# A nanobody against the TsaB subunit of N6-L-threonylcarbamoyladenine synthase

The target, TsaB from *Candidatus* Campylobacter infans: MLKKMKKIDLLVIALGAPLLVGVYENGSLIESKSFDEQASEALILALCDFNQKYHIQKIIYANTPGSFMGLKVAFVILKSYAIAKDCELFGVSGFALNAGGAIRANKNFCFVQENGKITLKKAEPTSFVLPQSLNDLSLSAQAEPVYCIEPV

The starting nanobody: QVQLQESGGGLVQAGGSLRLSCAVSGSTFIFDDMGWYRQAPGKQREFVASIMYNGLPIYRDSVKGRFTISRDNAKNTVYLQMNSLKPEDTAVYYCNADTDYGGLSGRAEDYWGQGTQVTVSS

Predicted complex (target, then binder):
Amino acid sequence: MLKKMKKIDLLVIALGAPLLVGVYENGSLIESKSFDEQASEALILALCDFNQKYHIQKIIYANTPGSFMGLKVAFVILKSYAIAKDCELFGVSGFALNAGGAIRANKNFCFVQENGKITLKKAEPTSFVLPQSLNDLSLSAQAEPVYCIEPV
Amino acid sequence: QVQLQESGGGLVQAGGSLRLSCAVSGSTFIFDDMGWYRQAPGKQREFVASIMYNGLPIYRDSVKGRFTISRDNAKNTVYLQMNSLKPEDTAVYYCNADTDYGGLSGRAEDYWGQGTQVTVSS
């Protein structure tokens, strides 16, 4: 007899430490993990653990804004899983996951959203929070990283 | 081996212009941040300008409107166009490049050039 695995969605926030991974059943948060170190390996291990425990229907990840290498590494890992397991991958704005606060860009600066534009400022980054419900997130089917570009 | 090489410094009269360049060699990465710092004799090194891989610039207030930073990711090169130069802009200008995986990796890289002298005479 095949074991029935609960159908879930994942939300991955990898825009800064800690890495946050949330498990959602019918849009409601049921389990979460937080990782402070070896974040690329931590994400791979979390996917492996959840793949053994759950049937993953879709993955949502914060695909903007973030560091170039941070966004690229997260996308490669999650896209590879999505292809291998035939699951959907969606993007969401990181600003939707920290109440519109600052997001770490590099050692000196954060991304801030002002008047509909993204700029760099010296600021303290705002912590991300896994929402209790996925229902209010605006998902993008274009899951590639969005590397913010402004005219120079 | 990663190396940053500045060029374009020199002596210029007040009100003049200079264009600094910094080329990165030996890198296998696109740096998240590239920029310029400067240090006058007897002073601490200070931030001048930086630009992210995506073209987002930031400037020290005293140079905003006079200096323009740009980067060419294909050439792994950053530029600083310095207009309306003042004697107080006299310093050694250092190129900086770094990468921070946003906490996703255990690796952060921070590289500096050897500096290029900019001297603005009255």

In the starting model, the binder's CDR1 lay against target Ser67, Phe68 and Met69, while CDR2 covered a strand surface including Phe109, Phe111 and Leu120. Binder aspartates met the target loop bearing Asn106 and Lys107. Numbering is sequential along each chain.

All structures and binding outcomes here were computed, not measured. Each variant was made from, and compared with, the best design so far, called the template.

## 1. D32Y

D32Y left predicted binding essentially unchanged and was not kept. Asp32, in CDR1, had touched target Ser67 and hydrogen-bonded to the Phe68 backbone, whereas tyrosine found no lasting partner. Binder Phe31 replaced Ile30 against Phe68, which may have helped offset the loss.

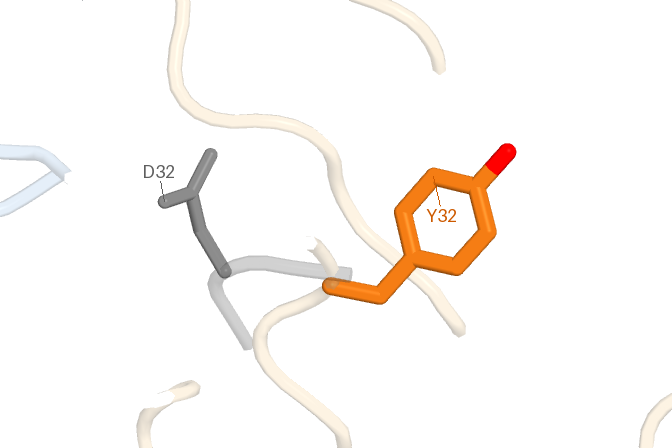
D32Y with the old binder overlaid on the new pose, old side chain gray and new orange; target residues, blue elsewhere, are too distant to appear. Dashes in these pictures mark polar contacts in a single prediction; only those that persist from model to model count as bonds in the text.

## 2. D110S

D110S helped predicted binding and entered the template. This CDR3 position gave up a salt bridge to target Lys107, which serine only grazed, while binder Ile30 and Asp32 gained packing on target Met69. The contacts do not clearly explain the gain, although binder Asp98 already paired with Lys107, so another carboxylate may have been unnecessary.

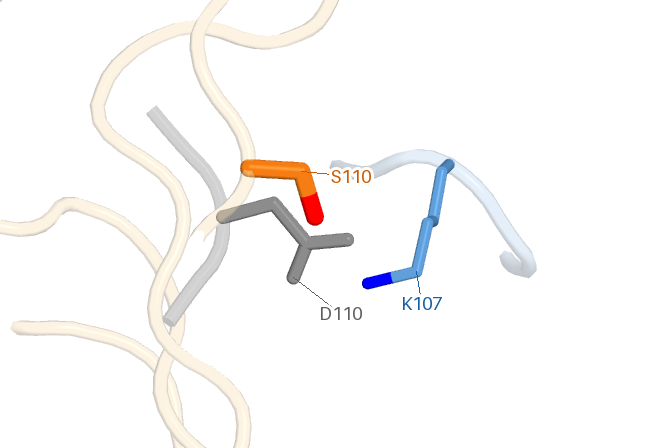
D110S beside target Lys107.

## 3. D32E

Introduced into the template, D32E produced a predicted gain and was retained. By now Asp32 hydrogen-bonded to the backbone of target Phe68 and Met69. Glutamate preserved those bonds and packed on Ser67 and Phe68 instead of Met69. Its extra methylene probably let the carboxylate sit more comfortably against the backbone amides.

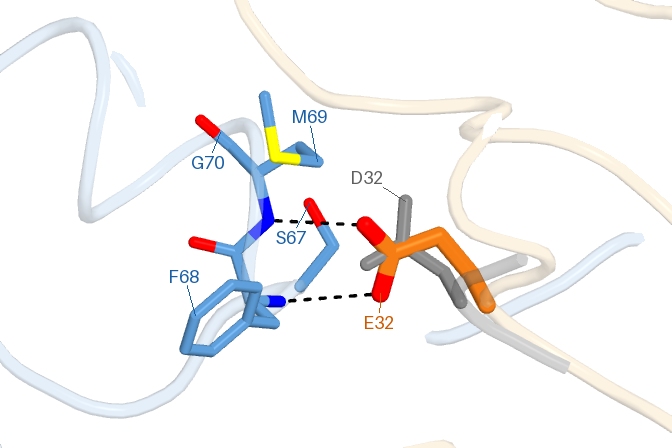
D32E with target Ser67, Phe68, Met69 and Gly70.

## 4. L56F

Modelled binding was weaker for L56F than for the template. Leu56, in CDR2, had packed on target Phe111, Thr119 and Leu120. Phenylalanine kept only Leu120 of these and reached Ile149 and Glu150. Binder Met52 also lost target Ala105, Phe111 and Leu120, suggesting that the ring disturbed neighboring packing.

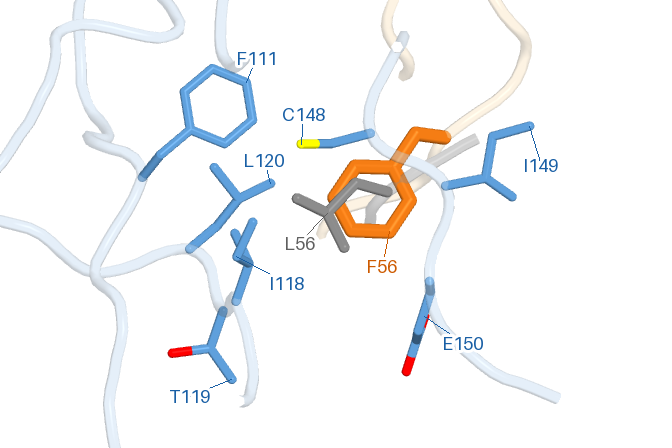
L56F among target residues including Phe111, Leu120 and Ile149.

## 5. S110F

S110F was a large predicted loss. Phenylalanine packed on target Lys107, which serine had scarcely reached, and binder Asn54 lost its hydrogen bond to the target Tyr147 backbone. A bulky nonpolar ring may suit this charged spot poorly, though the contacts hardly account for so large an effect.

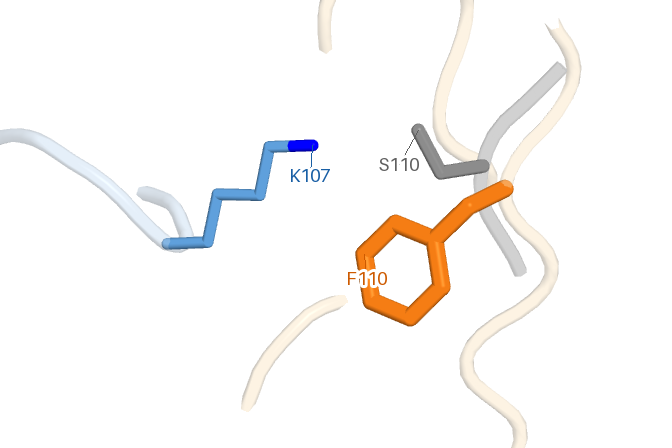
S110F next to target Lys107.

## 6. G102V

For G102V, the predicted change was negligible, and glycine stayed. Gly102, in CDR3, had only brushed target Gly16 and Gln38. Valine packed on target Arg104, but that contact was apparently insufficient by itself.

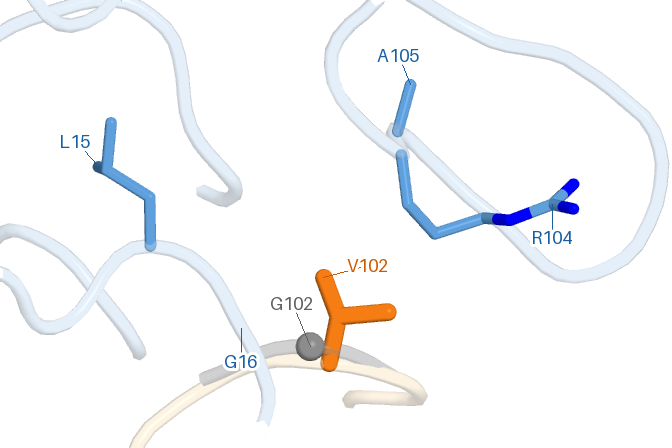
G102V with target Leu15, Gly16, Arg104 and Ala105.

## 7. D33I

D33I led to much poorer predicted binding. Asp33, in CDR1, had packed on and hydrogen-bonded to target Asn106, a bond that isoleucine's side chain cannot form. The variant could not be placed reliably on the target, so the missing polar partner is only a plausible explanation.

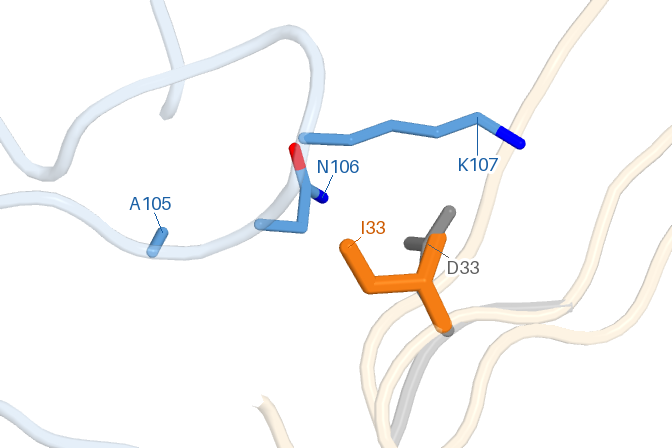
D33I overlaid on the earlier design's pose, near target Ala105, Asn106 and Lys107.

## 8. D33E

When evaluated, D33E hurt modelled binding. Glutamate retained both the packing and the hydrogen bond with target Asn106. However, binder Met52 lost target Phe111, Leu56 lost Thr119, and Asn96 lost its bond to Lys107. The longer side chain probably held its partner at the expense of the surrounding fit.

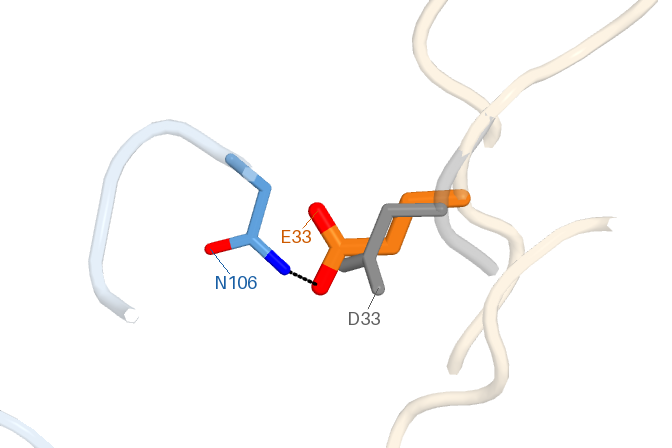
D33E facing target Asn106.

## 9. L56Y

Placed in the template, L56Y produced a predicted loss. Tyrosine held target Leu120 and reached Ile149 but gave up Phe111 and Thr119, and binder Met52 again lost Phe111 and Leu120. The resemblance to L56F suggested that aromatic rings fit here less well than leucine.

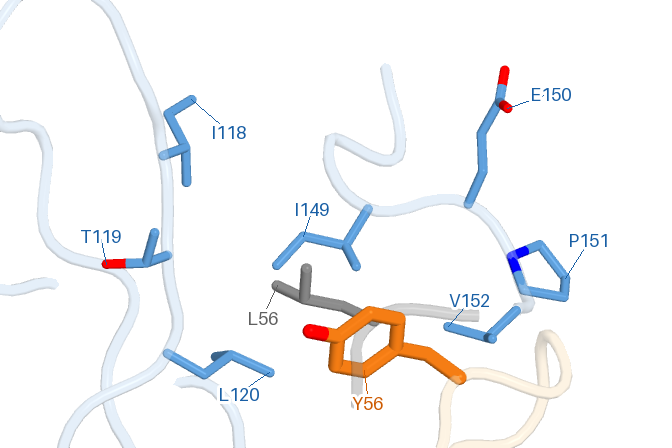
L56Y near target Thr119, Leu120, Ile149 and their neighbors.

## 10. Y53N

Predicted binding fell far below the template's with Y53N. Both side chains at this CDR2 position touched target Phe68, but a small amide presumably could not replace an aromatic face. Binder Ile30 also lost target Met69, and Leu56 lost Phe111 and Thr119.

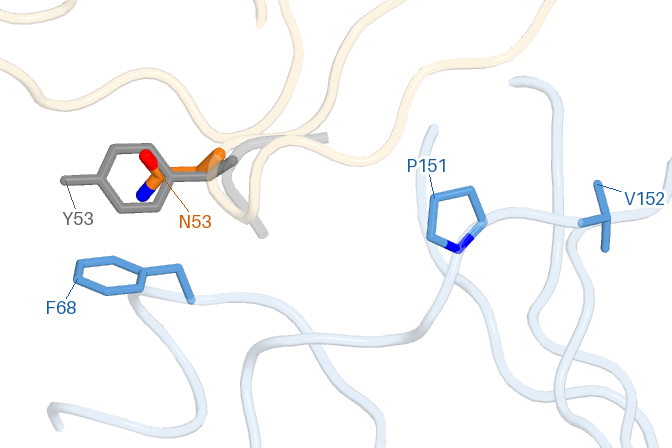
Y53N with target Phe68, Pro151 and Val152.

## 11. Y53W

Y53W was a loss for computed binding. Tryptophan kept target Phe68, added Ser67, Leu71 and Tyr147, and hydrogen-bonded to the Gly66 backbone. Yet binder Asp33 lost target Asn106 entirely, and Ile30 lost Met69. The larger ring seemed to win its own contacts by displacing those of CDR1.

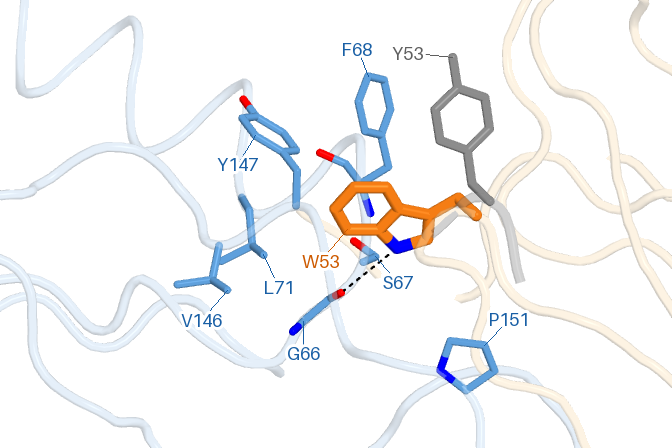
Y53W among target residues including Gly66, Phe68, Leu71 and Tyr147.

## 12. N54S

The predicted effect of N54S was an increase in binding, and it was carried forward. Asn54, in CDR2, had packed on target Tyr147 and hydrogen-bonded to its backbone; serine bonded to the Cys148 backbone instead. Binder Leu56 exchanged target Thr119 for Cys148, and Pro57 gained Glu150. The smaller side chain may have let the loops settle closer together.

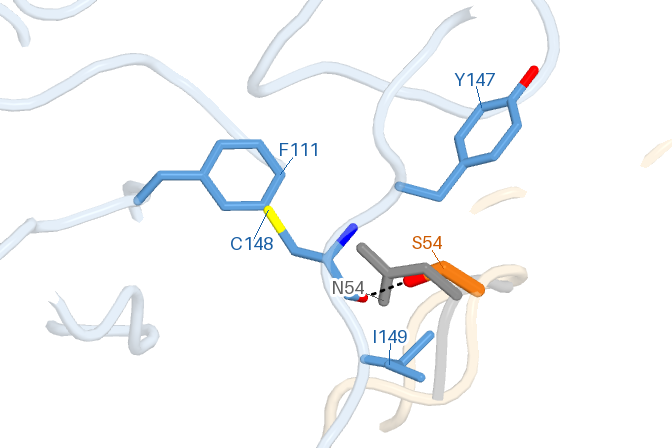
N54S with target Phe111, Tyr147, Cys148 and Ile149.

## 13. S105L

S105L left modelled binding about the same and was not adopted. Ser105, in CDR3, had no persistent target contact, and leucine merely skimmed target Met69, probably burying too little surface to matter.

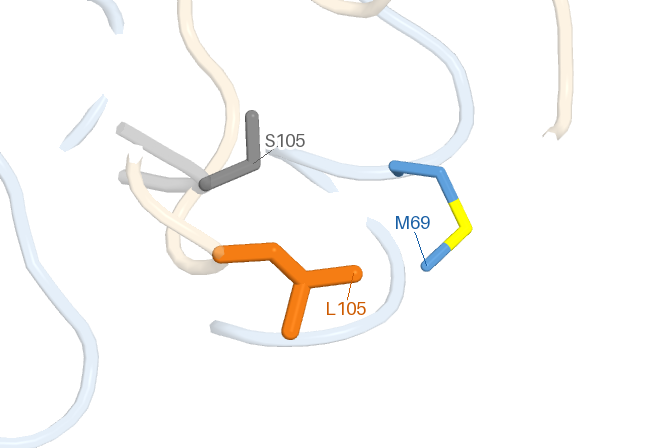
S105L near target Met69.

## 14. Y101W

On evaluation, Y101W neither helped nor hurt predicted binding, so tyrosine remained. Neither ring at this CDR3 position engaged the target consistently, which likely left the extra bulk with little to contribute.

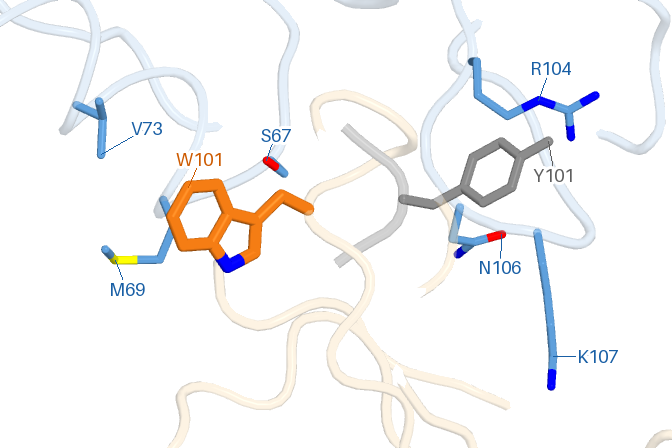
Y101W with nearby target residues, including Met69, Arg104, Asn106 and Lys107.

## 15. G102T

G102T brought a predicted gain and became the template. Gly102 had been only glancing off target Ser67. Threonine packed on target Arg104 and formed a backbone-to-backbone hydrogen bond with Ala17, while binder Leu104 gained target Leu15 and Gly16. Valine had also reached Arg104, without benefit, so the gain may reflect better seating of the loop, although the templates differed by N54S.

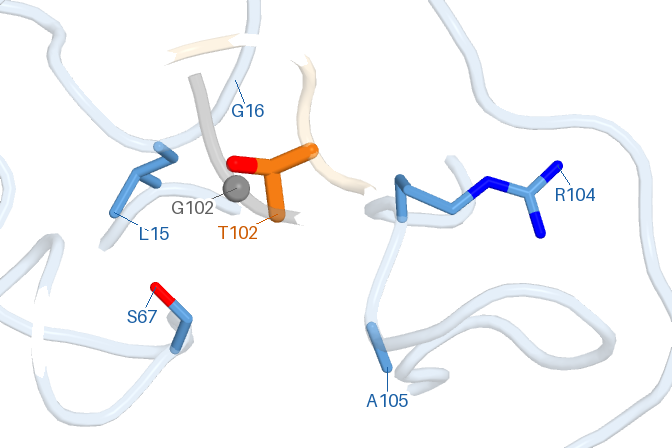
G102T with target Leu15, Gly16, Ser67, Arg104 and Ala105.

## The resulting design

The best design combined D32E+N54S+G102T+D110S. It was predicted to bind far better than the starting nanobody, with a confidently modelled interface.

Its sequence: QVQLQESGGGLVQAGGSLRLSCAVSGSTFIFEDMGWYRQAPGKQREFVASIMYSGLPIYRDSVKGRFTISRDNAKNTVYLQMNSLKPEDTAVYYCNADTDYTGLSGRAESYWGQGTQVTVSS

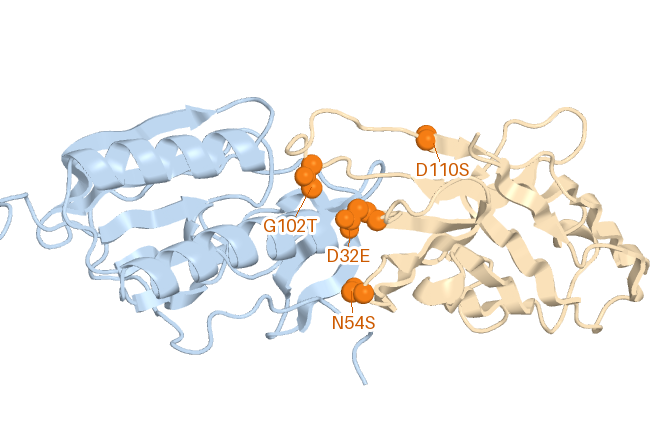
The final complex, target pale blue and binder pale orange, with substituted side chains as orange spheres.

## What the target wants

The predictions favored carboxylates of the appropriate length in CDR1: glutamate at binder position 32 for the backbone of target Phe68 and Met69, and aspartate at 33 for target Asn106. In CDR2 they favored tyrosine at 53 against target Phe68, serine at 54 for the Cys148 backbone, and leucine at 56 on Phe111 and Leu120.

In CDR3 they favored threonine at 102, beside target Ala17 and Arg104, and serine at 110, which in the final model hydrogen-bonded to target Lys107 alongside the salt bridge from binder Asp98. Binder Tyr37, Phe47, Ile58 and Leu104 also held target contacts but were never varied.

The predictions argued against aromatic rings at 56 and 110, isoleucine or glutamate at 33, and asparagine or tryptophan at 53. Added bulk at 101 and 105 brought no predicted benefit. Overall, they favored side chains that fitted without dislodging their neighbors.